The target is a DUF2218 domain-containing protein from Actinomycetes.

Target sequence: MTILSSRADVPTDAPARYAKQLVSHLGRKAPFTEDADGAWTITVGEARGRILVGDGVLTLHVEASDVETLDRLEHALGSHLERFGARAGLTVAWRRDAD

Starting binder sequence: SRKVRRLIRRLRRLVRSGNSSDDEIFDTLIDALDEMESYGADYLADEIGDIVREMPRDLREEAIRFIEAREEDYGSRVARRILRRLRRLS

The two are predicted to dock like this:
Amino acid sequence: MTILSSRADVPTDAPARYAKQLVSHLGRKAPFTEDADGAWTITVGEARGRILVGDGVLTLHVEASDVETLDRLEHALGSHLERFGARAGLTVAWRRDAD
Amino acid sequence: SRKVRRLIRRLRRLVRSGNSSDDEIFDTLIDALDEMESYGADYLADEIGDIVREMPRDLREEAIRFIEAREEDYGSRVARRILRRLRRLS
């Protein structure tokens, strides 16, 4: 069984503020869990999303067992971040791992 | 609830002081919205709308986008009422 993954690194001067917006908004159905590295993780069915707060960057990572689910996670995280950060011009460019 | 009113008072003070960071203001806004939705405190939504209107323009627009997403994605009654208040004030 293949695990598909995708990553986006979003430069921003407010990575913690946008991370909290994502965690609060997307966590209404299932809570995010903070791990030992300070990343926020949500699991929905067989899929997993992660939000990592860096210095001047917000990193989004998604994993799923099929392309349709991966597409949905990319859209959920990416479109909400772009919406929340529209004033700052945030754009999310997903980069899938090589097949 | 008493916690919701405390969060609203803090949010109002942070916005009106003019010295508070955008991160601190937004952190308090999120906490207030989460608490209001948890307790069904939509009757306090107009106060949030009034505070959001007083925010500096860039932060106000960011707040409105966040609140719109809560209504659109989850049908939040608190968010809907805040947005109605903002439209009536404009």

All structures and effects described here are computed predictions, not measurements.

## Mutant 1: Tyr74Asn

Tyr74, in the binder's fourth helix, lies against target His25, Arg28 and Lys29 and hydrogen-bonds to the His25 backbone. With asparagine here, predicted binding is essentially unchanged, and the starting design stays. Asn74 only grazes those residues, but new salt bridges, from binder Asp34 to target Arg28 and binder Glu68 to target Arg83, may compensate.

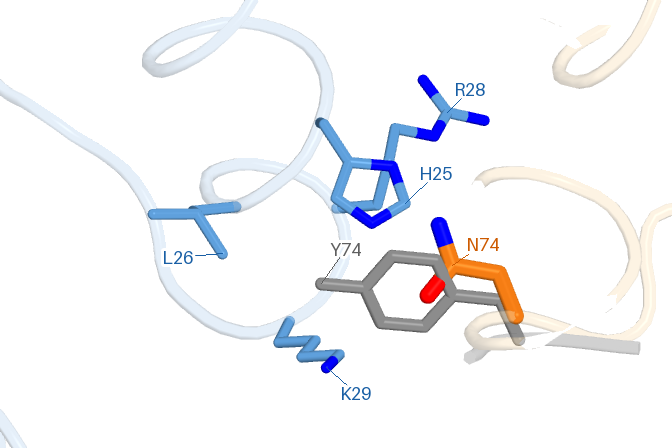
Tyr74Asn beside target His25, Leu26, Arg28 and Lys29, with the old side chain gray, the new one orange and target residues blue. Throughout, dashed lines are the polar contacts of just the one model drawn; the discussion ignores those that don't recur across predictions.

## Mutant 2: Asp22Lys + Leu59Arg + Glu72Ile

Binder Asp22 brushes target Arg17, Leu59 has no lasting contact, and Glu72 pairs with target Arg83. Predicted binding is much weaker, and no reliable pose emerges. Trading two acids for added positive charge plausibly suits this basic surface poorly, though no single change can be blamed.

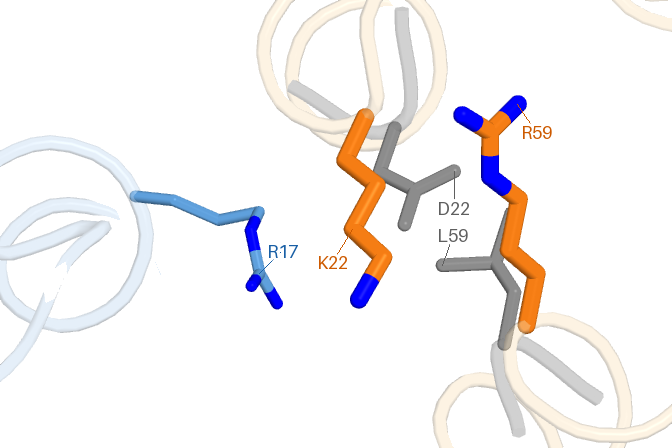
Asp22Lys and Leu59Arg, with target Arg17.

## Mutant 3: Arg70Gln

In the fourth helix, binder Arg70 hydrogen-bonds to target Ser24 while sitting near the like charge of target Arg28. The change is predicted to be strongly deleterious. The binder docks differently, with Gln70 bonded to target Arg83. The contacts do not explain why the original pose is abandoned.

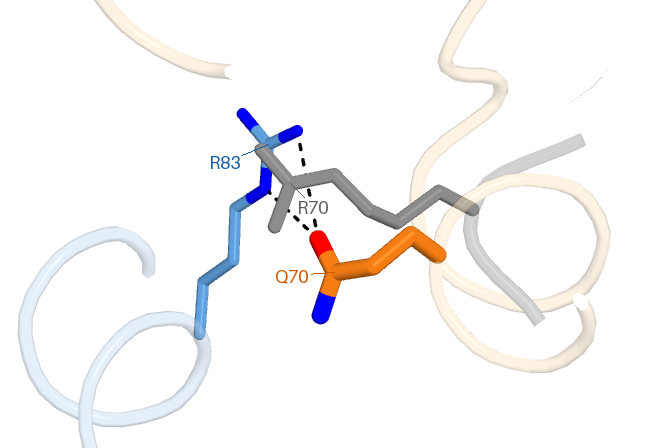
Arg70Gln and target Arg83, with the old binder laid onto the new pose.

## Mutant 4: Arg65Asp

Binder Arg65, also in the fourth helix, rests on target Ala86. Aspartate reduces predicted binding. It forms a salt bridge with target Arg87, but binder Asp58 loses its own, and binder Glu62 loses contacts with target Tyr18 and Gln21. The new ion pair seems to cost more than it brings.

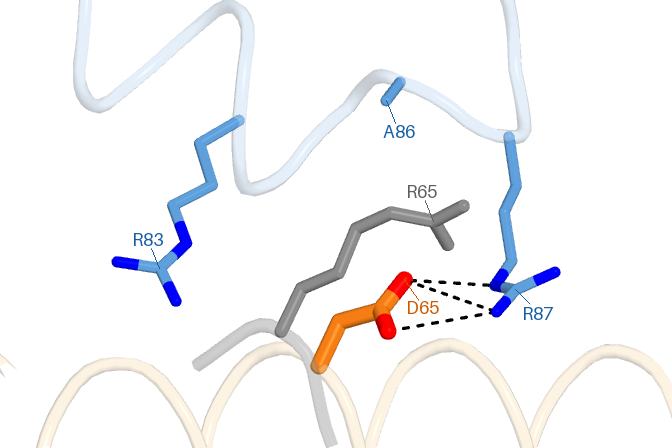
Arg65Asp with target Arg83, Ala86 and Arg87.

## Mutant 5: Arg65Gly

Here the binder side chain that rests on target Ala86 is removed altogether. Predicted binding is sharply reduced. Gly65 makes no persistent contact, and binder Glu62 loses its hydrogen bond to target Gln21. Glycine's flexibility may loosen this stretch of helix.

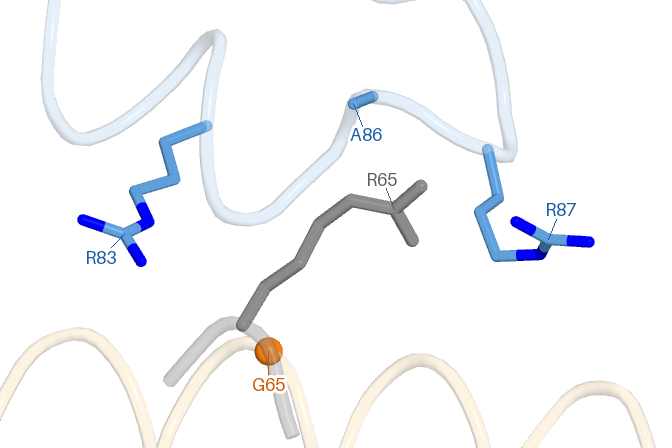
Arg65Gly with target Arg83, Ala86 and Arg87.

## Mutant 6: Asp58Gln + Glu72Tyr

Binder Asp58 and Glu72 form salt bridges with target Arg87 and Arg83, respectively. The pair of changes is predicted to be neutral and is not kept. Gln58 still leans on Arg87, while Tyr72 hardly reaches Arg83. Both bridges appear dispensable in this setting.

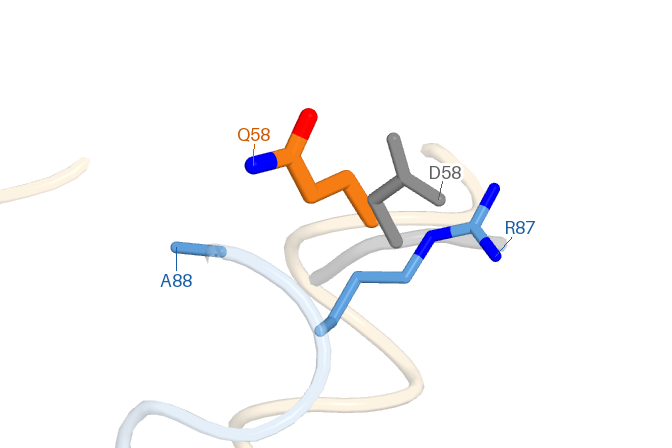
Asp58Gln with target Arg87 and Ala88.

## Mutant 7: Glu68Leu

Binder Glu68, in the fourth helix, has no regular partner on the target. Leucine leaves predicted binding about the same and is not adopted. It finds no partner either, which probably explains the indifference, although binder Ala69 slips off target Arg83.

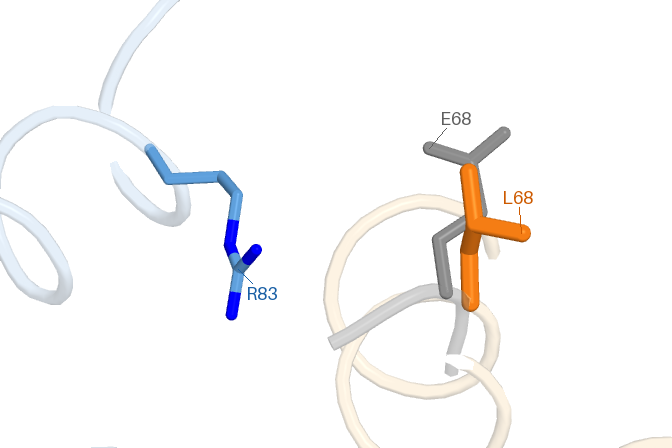
Glu68Leu with target Arg83.

## Mutant 8: Arg65Lys + Phe66Leu + Glu68Ile

Binder Arg65 touches target Ala86, Phe66 packs against target Gln21 and Phe84, and Glu68 is largely free. Predicted binding is far weaker, with no dependable docking. Losing the aromatic ring at 66 is a plausible cause, but its effect is not isolated.

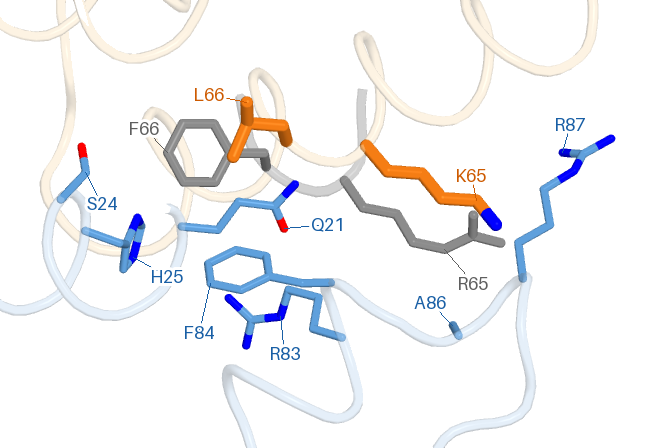
Phe66Leu and Arg65Lys, with target residues including Gln21, Phe84 and Ala86.

## Mutant 9: Phe66Tyr

This change adds a hydroxyl to the binder ring that meets target Gln21 and Phe84. It is predicted to be deleterious. Tyr66 keeps both contacts and gains a hydrogen bond to target Ser24, so lost contacts are not the explanation. Burying the polar group may cost more than the bond repays.

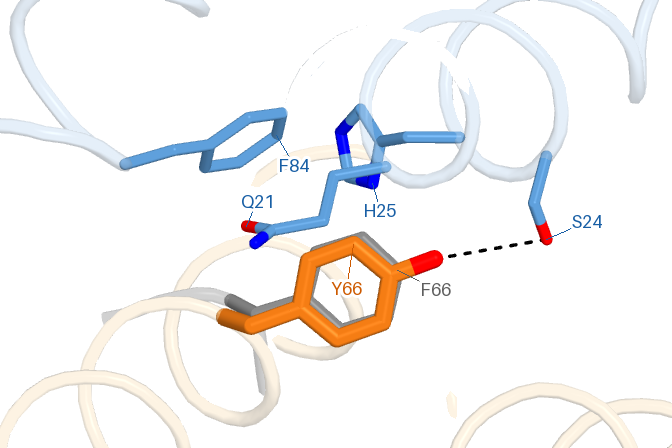
Phe66Tyr with target Gln21, Ser24, His25 and Phe84.

## Mutant 10: Asp34Asn

Asp34, in the binder's second helix, hydrogen-bonds to target Ser24. Predicted binding is improved, making this the best design so far. Asn34 only skims Ser24, so the contacts do not account for the gain. A neutral amide may be cheaper to shield from water than a carboxylate.

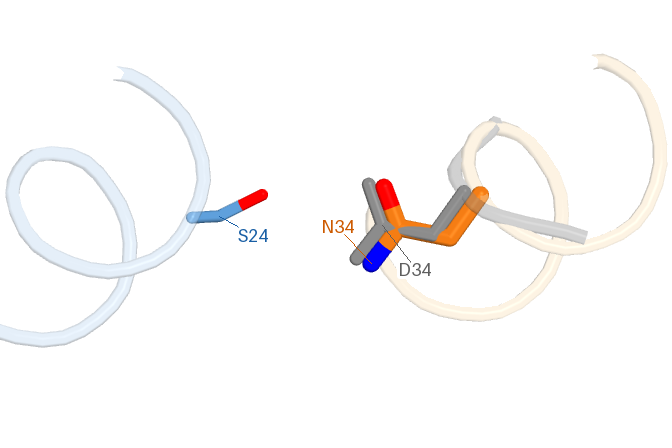
Asp34Asn with target Ser24.

## Mutant 11: Asp27Phe

Also in the second helix, binder Asp27 lies against target Lys20 and forms a salt bridge with it. Phenylalanine makes predicted binding much weaker. The ring lands on target His80 and Arg83, suggesting that in this sequence it favors another docking arrangement once the bridge is gone.

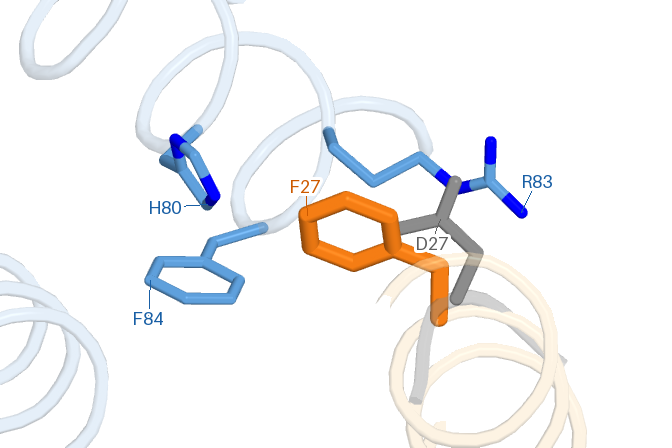
Asp27Phe with target His80, Arg83 and Phe84, the old binder laid onto the new pose.

## Mutant 12: Asp58Gln + Arg65Met

Binder Asp58 pairs with target Arg87, and Arg65 contacts target Ala86. Together the changes reduce predicted binding. Gln58 has no stable contact, Met65 lies on target Arg83, and binder Asp23 stops packing against target Arg17. Gln58 was tolerated in mutant 6, so its surroundings or Met65 may matter.

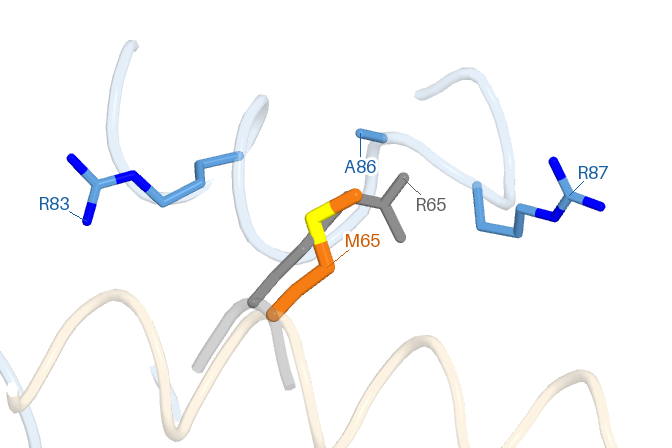
Arg65Met with target Arg83, Ala86 and Arg87.

## Mutant 13: Asp23Glu + Ile30Ala

In the second helix, binder Asp23 forms a salt bridge with target Arg17, and Ile30 packs against target Lys20 and Gln21. This mutant is predicted to be highly deleterious. Glu23 switches to Lys20, binder Asp22 takes over Arg17, and Ala30 scarcely reaches target Ser24. Lost hydrophobic bulk and rearranged ion pairs could both contribute.

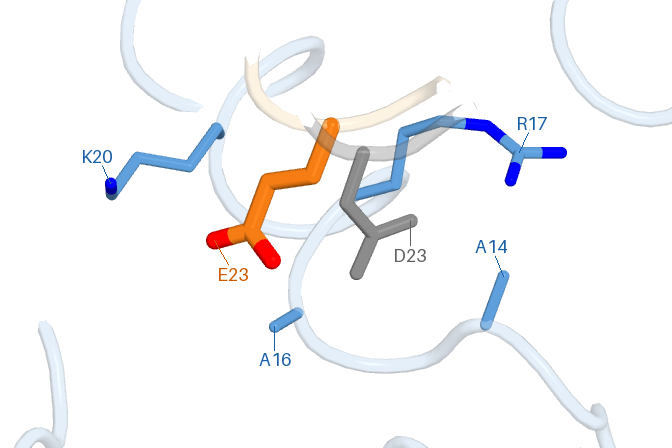
Asp23Glu with target Ala14, Ala16, Arg17 and Lys20.

## Mutant 14: Phe26Met + Arg53Tyr + Arg65Pro

Binder Phe26 covers target Arg17 and Gln21, Arg53 in the third helix has no steady partner, and Arg65 meets target Ala86. Predicted binding is effectively unchanged, so the Asp34Asn design remains the best so far. Met26 preserves the ring's contacts, Tyr53 stays free, and Pro65 touches target Arg83. Position 26 apparently need not be aromatic.

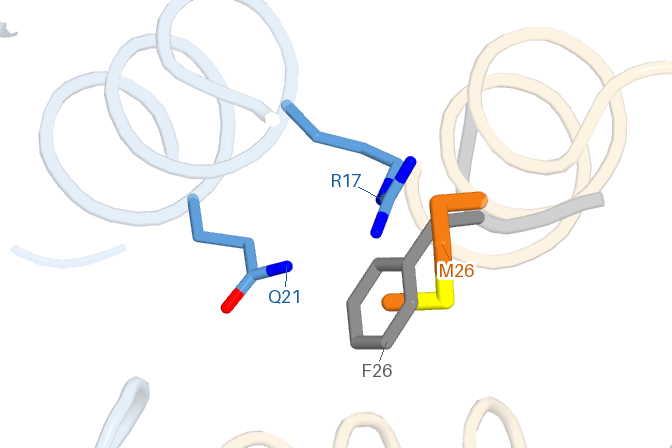
Phe26Met with target Arg17 and Gln21.

## Mutant 15: Glu61Leu + Arg70Glu + Glu72Lys

Binder Glu61 and Glu72 pair with target Arg87 and Arg83, while Arg70 bonds to target Ser24. Predicted binding is greatly reduced, and the binder finds no convincing pose. Removing both bridges and placing a lysine near Arg83 may be responsible, though Glu70 could also contribute.

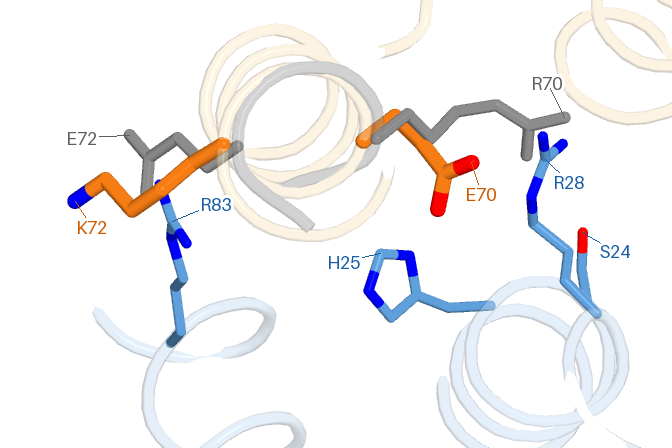
Arg70Glu and Glu72Lys with target Ser24, His25, Arg28 and Arg83, the mutant laid onto the earlier design's pose.

## Mutant 16: Phe26Met + Asp27Phe

Binder Phe26 lies on target Arg17 and Gln21, and its neighbor Asp27 pairs with target Lys20. Predicted binding is stronger, and both changes join Asn34 in the best design so far. Met26 keeps the old contacts, Phe27 spreads over target Ala16, Arg17 and Lys20, and binder Asn34 hydrogen-bonds to target Ser24. Since Asp27Phe alone was strongly deleterious, flexible methionine probably lets the new ring settle against the nonpolar stems of arginine and lysine.

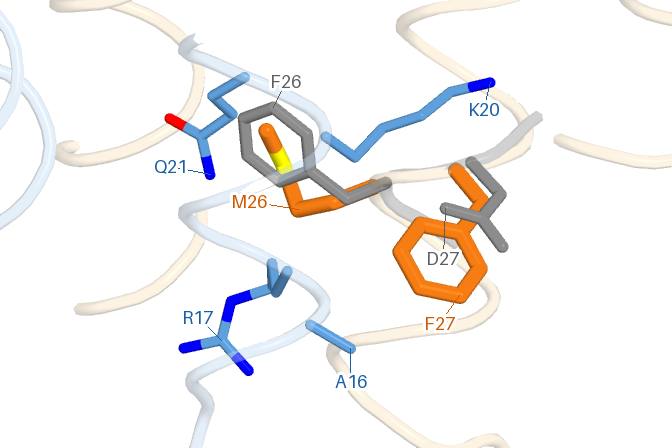
Asp27Phe and Phe26Met with target Ala16, Arg17, Lys20 and Gln21.

## Mutant 17: Pro56Lys + Arg65Ala + Arg70Thr

Binder Pro56 sits in a loop without lasting target contact, Arg65 rests on target Ala86, and Arg70 bonds to target Ser24 near Arg28. The combination is predicted to be beneficial and is carried forward. Lys56 remains free, Ala65 grazes target Arg83 and Phe84, and Thr70 grazes target His25 and Arg28. Binder Phe66 gains packing on His25, although Glu61 loses its bridge to target Arg87. Removing two bulky cations may ease repulsion and allow a closer fit, but the credit cannot be divided.

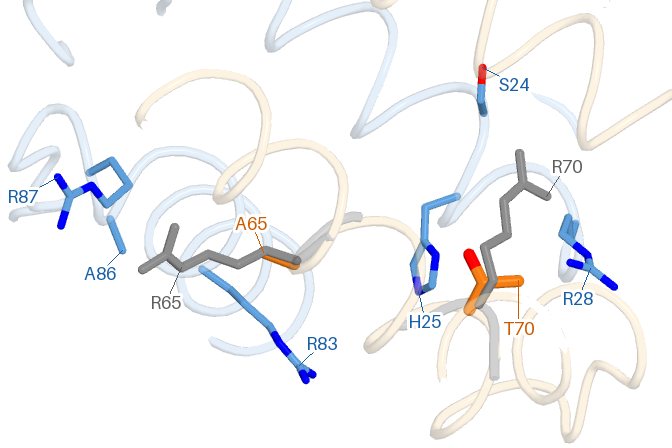
Arg70Thr and Arg65Ala, with target residues including Ser24, His25, Arg28, Arg83 and Ala86.

## Mutant 18: Phe66Gln + Glu72Tyr

Binder Phe66 now contacts target Gln21, His25 and Phe84, while Glu72 pairs with target Arg83. Predicted binding is far weaker. The pose shifts: Gln66 bonds to the Arg83 backbone, Tyr72 is unengaged, and binder Asp23 leaves target Arg17 for Arg87. As Tyr72 was tolerated in mutant 6, losing Phe66 is the likelier cause.

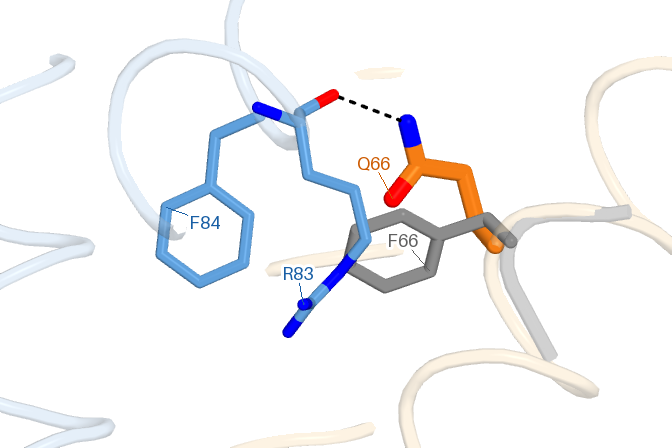
Phe66Gln with target Arg83 and Phe84, the old binder laid onto the new pose.

## Mutant 19: Asp58Asn + Glu61Pro

Early in the fourth helix, binder Asp58 forms a salt bridge with target Arg87, and Glu61 leans on the same residue. These changes are predicted to be severely deleterious. Neither new residue holds the target, the pose moves, and binder Asp23, Met26 and Phe27 each lose a contact. Releasing Arg87, perhaps with helix distortion by proline, may unseat the binder.

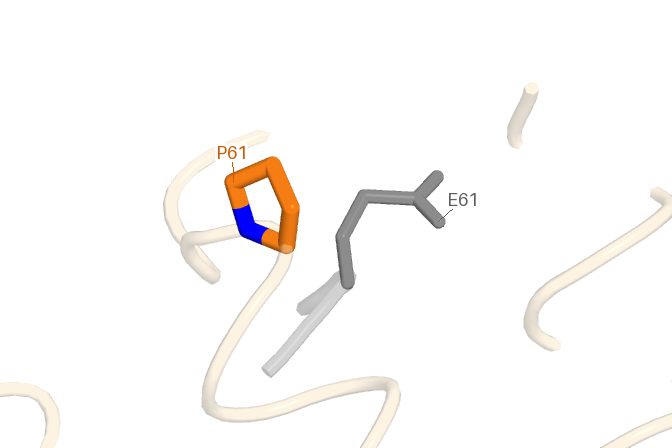
Glu61Pro, with the old binder laid onto the new pose and no target residue close enough to draw.

## What the target asks of a binder

The best design overall is mutant 17, which carries Phe26Met + Asp27Phe + Asp34Asn + Pro56Lys + Arg65Ala + Arg70Thr. Its predicted binding is much stronger than that of the starting design, and its interface is modelled with confidence.

Final binder sequence: SRKVRRLIRRLRRLVRSGNSSDDEIMFTLIDALNEMESYGADYLADEIGDIVREMKRDLREEAIAFIEATEEDYGSRVARRILRRLRRLS

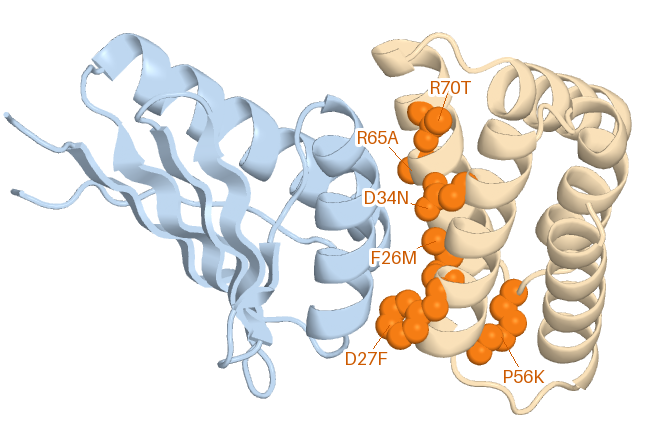
The final complex, with the target pale blue, the binder pale orange and side chains that differ from the start as orange spheres.

The predictions favor nonpolar packing from the binder's second and fourth helices. Binder Met26, Phe27 and Ile30 cover the target's Ala16, Arg17, Lys20 and Gln21, with Phe27 favored only alongside Met26. Binder Phe66 meets target Gln21, His25 and Phe84, and every mutant replacing it has weaker predicted binding.

Around this core, acids match the target's basic residues: binder Asp23 and Glu62 pair with Arg17, Asp31 with Lys20, Glu37 with Arg28, Asp58 with Arg87, and Glu68 and Glu72 with Arg83. Binder Asp73 hydrogen-bonds to target His25 and His80. Some bridges can be spared, and binder positions 68 and 74 tolerate substitution. Neutral asparagine is preferred at 34, while small residues at 65 and 70 are favored in the combination tested.

The predictions argue against glycine or aspartate at binder position 65, glutamine at 70, and combinations that shrink Ile30, put proline at 61 or replace interface acids with lysine. A new hydrogen bond or salt bridge does not by itself ensure stronger predicted binding.